The target was serine/arginine repetitive matrix protein 1 from Streptomyces, possibly a single domain of it.

Target sequence: MATTDRFRDAVDNRDLAALEDLFTEDIHLYSPVKFTPFEGKQMVLGLFGVLFRTFEDFRYIGDLSGTAQTSGDGTSAPSTILLFRAKAGGKEIHGIDLLHFDDDGRIKEFTVMVRPQSAVHALGEAVLAGLVSAGLAPAPTGR

Starting minibinder sequence: MMSKEEFDRRGKESWKKHFPGKEGAYDAIKNALLAKFDQATTQEEAEEALEQFDKIFKEAAEAGFFQ

In silico complex, binder last:
């Protein structure tokens, strides 16, 4: 099964153990709610736990695959964009998940982009509330 | 043990320290803080929760939340 299909299935089932198998140990997640990425598999899995509790009516609505530069260092890598809709904090969320894969087909970068501005703000408030509830401090700024 | 009102006041001051000018956003965080207060059974546990919140708010501000 292609990694994208396994990822989509894991999200649909809210299956953190499945996600753990799909992420690299040093995965970077670039979130719309803060400038610096969330770093490391355990931090990113904790964040997905928060996201599963934050998003309502989450569904993927399409995908595109190809080759694109990574969000970190701009290296050309195999990539997929998953389009999604959801709600959070009473706001309609329209977004994309940009996945970059390593040579083994695991997800090494995860970049989330969201519109509109009010949805991004509501998502930021909801994510921080979820981090407080989970006792997770976001990592200091990466370089 | 401190009251829930005192816990809320201290959490709000910690928020304000790290996110000046964004006091409206505290209301979105408040319920998560107060749920932690409801789990505390000693003054030491309540104080520890407030210290953890300050760390989370500090790191969130440094990471650029709401930038």

All structures and outcomes here were predicted rather than measured, and real binding may differ.

The model indicated that Lys36Tyr weakened the interface relative to the starting template. In the binder's second helix, lysine had rested against target Ser133 and hydrogen-bonded to its backbone. The mutant could not be placed reliably, perhaps because a rigid ring could not reproduce the reach of lysine's flexible chain and amine. Lys36 was kept.

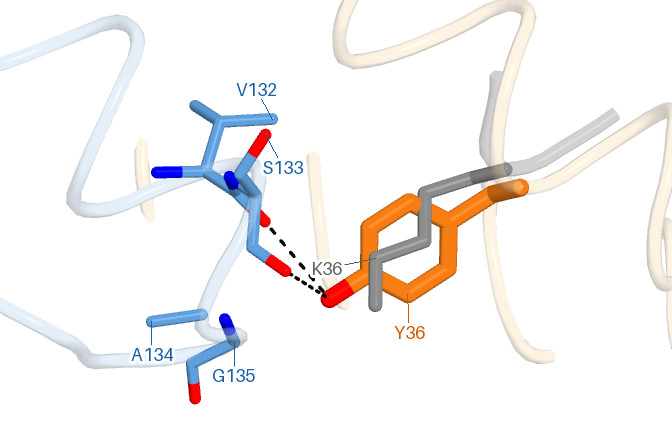
Lys36Tyr near target Val132, Ser133 and Gly135, with the old side chain gray, the new one orange and target residues blue. Throughout, dashed lines are the polar contacts of just the one model drawn; the description keeps to bonds found in a majority of the models.

With Phe53Trp on the binder, predicted affinity decreased relative to the template. Phenylalanine, in the third helix, had touched target Val132. Tryptophan gave no dependable binding arrangement, possibly because the site had little room for a larger ring, and it was set aside.

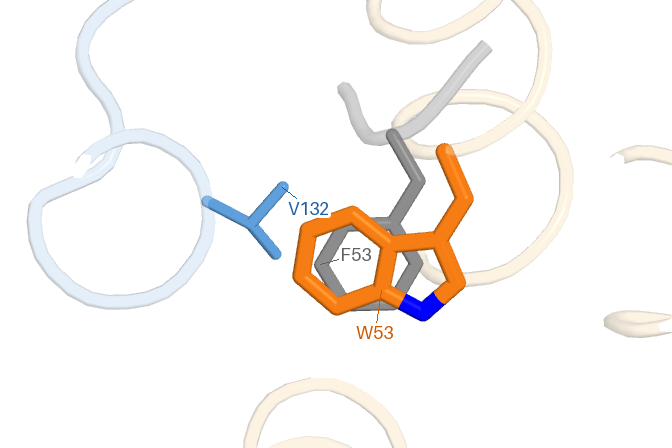
Phe53Trp beside target Val132.

Relative to the template, Phe65Trp was predicted to favor complex formation. In the binder's terminal loop, phenylalanine had lain against target Val33, Lys34, Phe38, Val127 and Leu128. Tryptophan kept those contacts, reached target Leu131 and Pro138, and hydrogen-bonded to the backbone of target Gly124. The indole probably filled this largely nonpolar site better while supplying an NH donor that phenylalanine lacks. This mutant became the template.

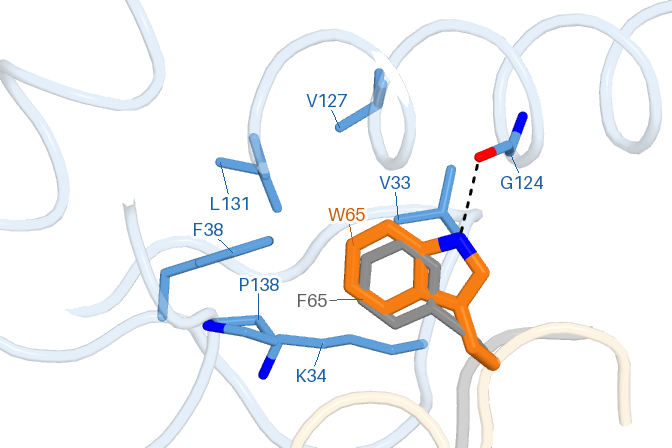
Phe65Trp among target Val33, Lys34, Phe38, Gly124, Val127, Leu131 and Pro138.

Modelling of Phe66Leu placed it below the template. This neighboring loop residue had covered His121, Gly124, Glu125 and Leu128 along a target helix. The mutant's position on the target was uncertain, but a smaller, branched side chain plausibly could not span the surface that the flat ring had. Phe66 stayed.

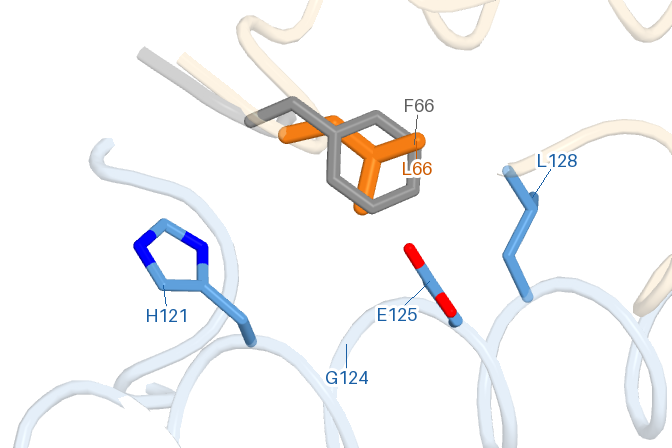
Phe66Leu with target His121, Gly124, Glu125 and Leu128.

Where Ile29Phe was made, the binder's expected affinity fell. From the second helix, isoleucine had contacted target Leu128, Ala129 and Val132. No convincing complex emerged with phenylalanine. Both residues are hydrophobic, so shape or size was the likelier problem, and Ile29 was retained.

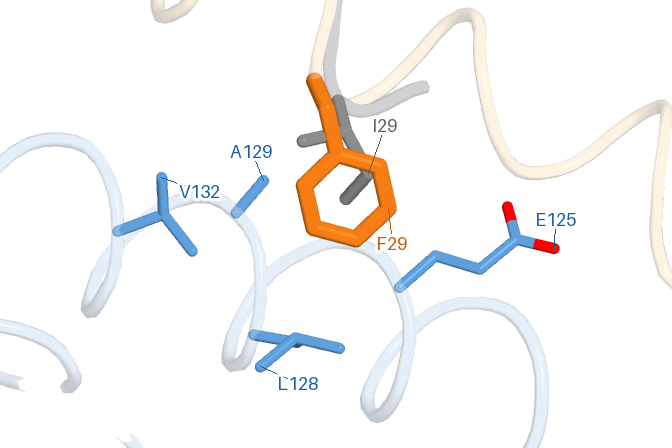
Ile29Phe near target Glu125, Leu128, Ala129 and Val132.

According to the model, Ile56Gln weakened the interface. Isoleucine, in the binder's third helix, had nestled against target Val132, Gly135, Leu136 and Ala137, where the target helix gives way to a loop. The mutant had no trustworthy placement, perhaps because a polar amide was costly to bury against this nonpolar patch. The template was unchanged.

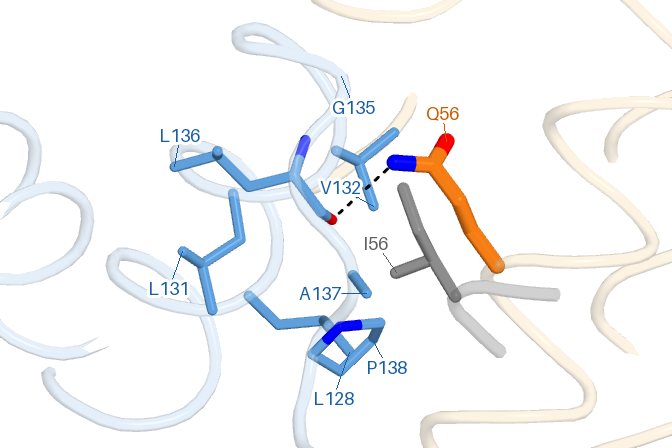
Ile56Gln with target Leu131, Val132, Gly135, Leu136 and Ala137.

With Ala25Ser on the binder, predicted affinity increased greatly over the template. Alanine, in the second helix, had only grazed target Glu125, whereas serine both sat against it and hydrogen-bonded to it. The hydroxyl probably gave the glutamate a partner while remaining small enough for a close fit. Ser25 was carried forward alongside Trp65.

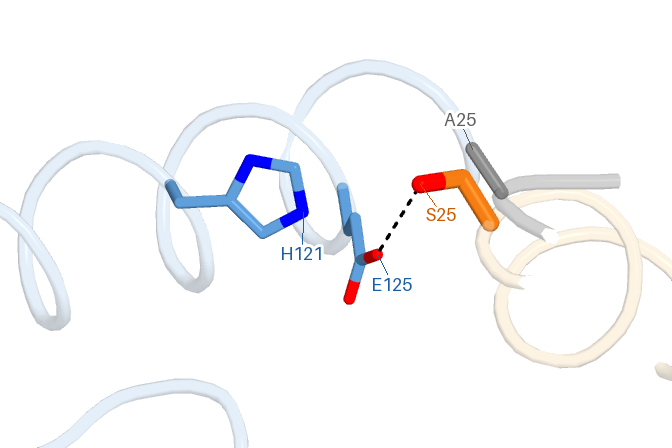
Ala25Ser beside target His121 and Glu125.

Relative to the new template, Ala60Arg was predicted to strongly disfavor complex formation. The alanine methyl, on the binder's third helix, had met target Leu128. Arginine yielded no reliable complex, and a long, charged side chain was presumably hard to accommodate in such a close, nonpolar spot. Ala60 stayed.

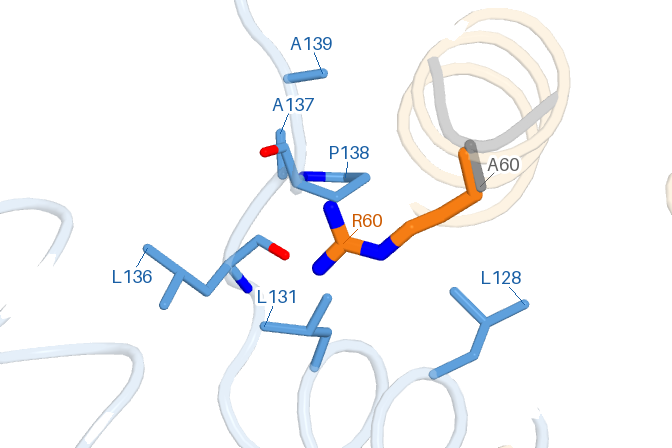
Ala60Arg laid onto the earlier design's pose, with target Leu128, Leu131, Leu136 and Pro138.

The prediction for Lys55Gln put it below the template. Lysine, in the third helix, had just brushed target Ala137, and glutamine made no consistent contact. Elsewhere, binder Ala32 gained contact with target Ser133, and binder Ala63 gained backbone hydrogen bonding to target Thr36. However, binder Gln52 lost its hydrogen bond to the target Gly135 backbone, and binder Trp65 its packing against target Gly124. The local contacts did not explain the result, and Lys55 was kept.

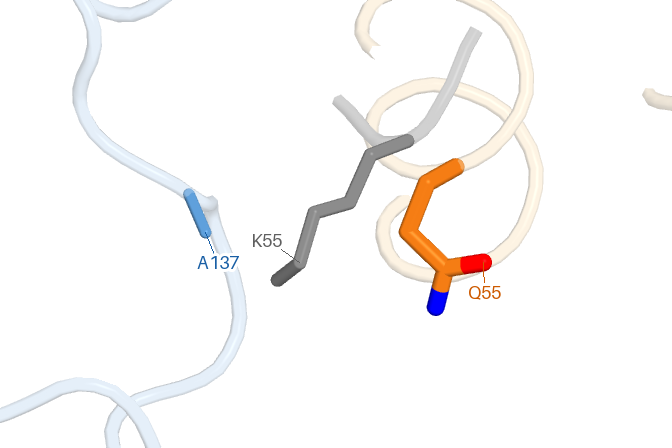
Lys55Gln near target Ala137.

Where Ala60Ile was made, computed affinity dropped sharply. Isoleucine still touched target Leu128, and binder Ala32, Phe57 and Glu59 gained contacts with target Ser133, Val132 and Ala137, respectively. But binder Ala32 left target Ala129 and Val132, and binder Lys36 lost its hydrogen bond to target Ser133. Together with the arginine result, this suggested that even nonpolar bulk here disturbed how the helices sat. The mutation was dropped.

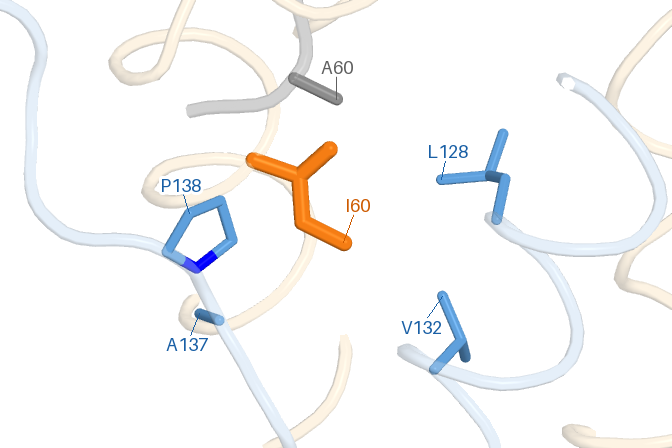
Ala60Ile with target Leu128, Val132, Ala137 and Pro138.

The model indicated that Ile29Phe, now made on the Ser25 template, greatly weakened the interface. Phenylalanine kept target Leu128 and Ala129 but lost isoleucine's contact with target Glu125. The backbone of binder Ala63, Gly64 and Phe66 gained hydrogen bonds to target Thr36, Phe35 and Val33, respectively. Meanwhile, binder Ala32 came away from target Ala129 and Val132, and the bond from binder Lys36 to target Ser133 disappeared. The ring may have displaced the second helix, and Ile29 again stayed.

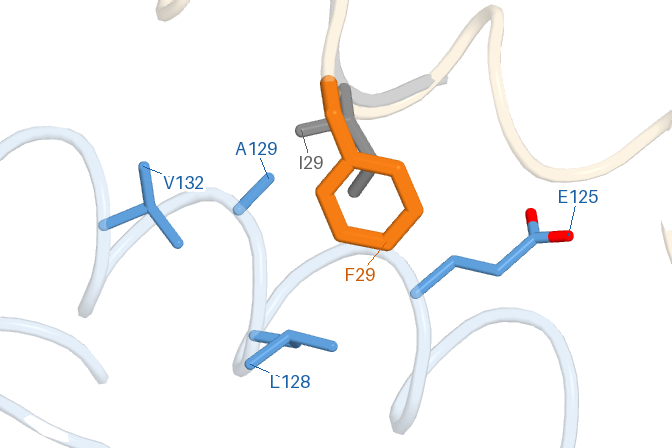
Ile29Phe with target Glu125, Leu128, Ala129 and Val132.

With Ala63Trp on the binder, expected affinity decreased steeply relative to the template. Alanine, at the end of the third helix, had touched target Lys34, and tryptophan added target Phe38, Pro138, Ala139 and Pro140. Yet binder Ala60 lost target Leu128, and binder Trp65 no longer packed against target Gly124 or Pro138. The new ring apparently gained its contacts at the expense of more useful ones, and it was not kept.

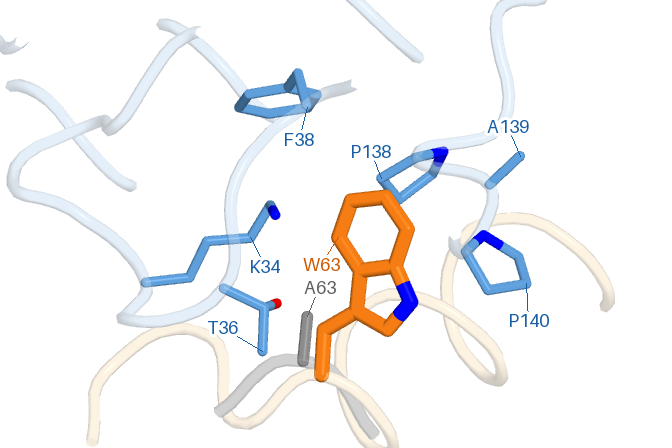
Ala63Trp among target Lys34, Thr36, Phe38, Pro138, Ala139 and Pro140.

Compared with the template, Ser25Asn was predicted to make complex formation much less favorable. Asparagine still hydrogen-bonded to target Glu125 but no longer rested against it, and binder Phe66 lost contact with target His121. A hydrogen bond alone therefore seemed insufficient, and serine's compactness probably mattered too. Ser25 remained.

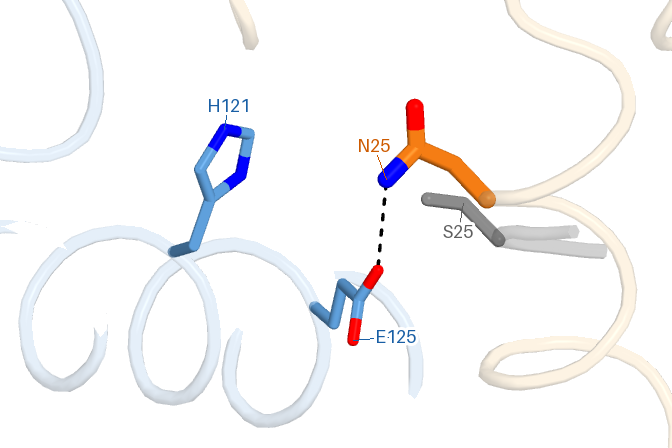
Ser25Asn beside target His121 and Glu125.

Modelling of Phe53Ala placed it above the template. Phenylalanine had leaned on target Val132, while alanine had no persistent contact with the target, so the contacts did not explain the gain. Since tryptophan had fared worse here, removing bulk may have let the binder's helices settle more comfortably. Ala53 joined the template.

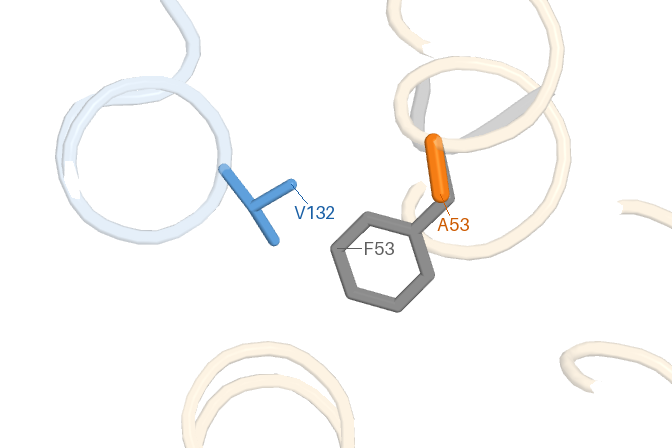
Phe53Ala near target Val132.

Where Phe66Asn was made, the binder's predicted affinity declined. The ring had covered target His121, Gly124, Glu125 and Leu128. Asparagine packed only against Gly124, although it hydrogen-bonded to the side chain and backbone of target His121 and made a backbone bond with target Val33. Binder Ser25 also lost its packing against target Glu125. The polar contacts apparently could not replace broad aromatic coverage, and Phe66 was retained.

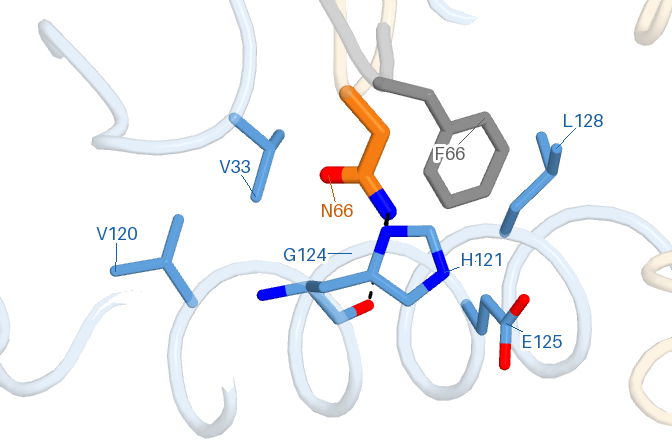
Phe66Asn with target Val33, His121, Gly124, Glu125 and Leu128.

In the model, Lys36Met weakened the interface. Methionine touched target Val132 instead of Ser133, giving up lysine's hydrogen bond to the target backbone. It is flexible like lysine but has no side-chain donor, which suggested, along with the tyrosine result, that this position needed both flexibility and a donor. Lys36 stayed.

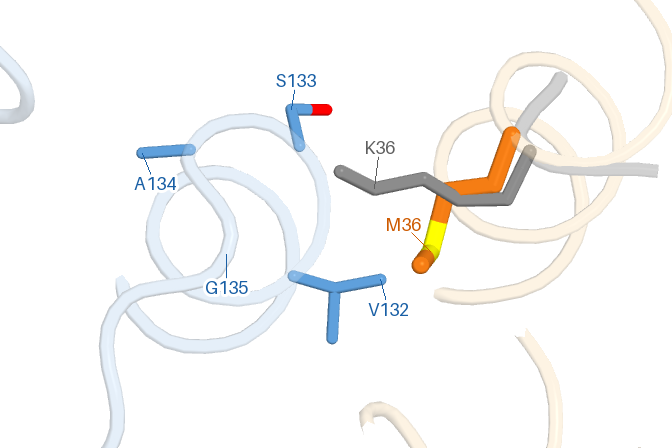
Lys36Met near target Val132, Ser133, Ala134 and Gly135.

The best design overall carried Ala25Ser, Phe53Ala and Phe65Trp. It ranked far above the starting design in the predictions, and its interface was modelled with confidence.

Final binder sequence: MMSKEEFDRRGKESWKKHFPGKEGSYDAIKNALLAKFDQATTQEEAEEALEQADKIFKEAAEAGWFQ

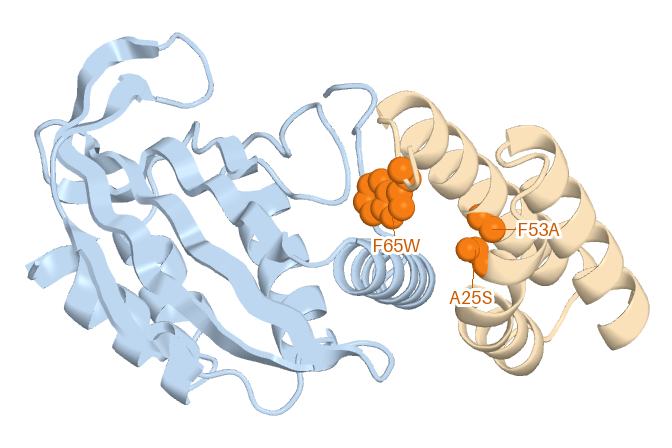
The whole final complex, with the target pale blue, the binder pale orange and the side chains that differ from the start as orange spheres.

The predictions favored a binder that laid closely fitted nonpolar side chains around target Leu128 and Val132. Binder Ile29 met the target helix, and binder Ile56 covered its junction with the following loop. In the binder's terminal loop, tryptophan was preferred at position 65, bridging the target's helix and loops and bonding to the Gly124 backbone, with phenylalanine at position 66 lying along the helix. Polar contacts flanked this core: a compact serine at binder position 25 for target Glu125 and, in the final model, His121, and a lysine at position 36 for the target Ser133 backbone.

Alanine was favored over the larger residues tried at binder positions 53, 60 and 63. The predictions also argued against an aromatic ring at 29, glutamine at 55 or 56, asparagine at 25, and the replacements tried for Lys36 and Phe66. Added contacts or hydrogen bonds tended not to help when they cost existing packing along the target helix.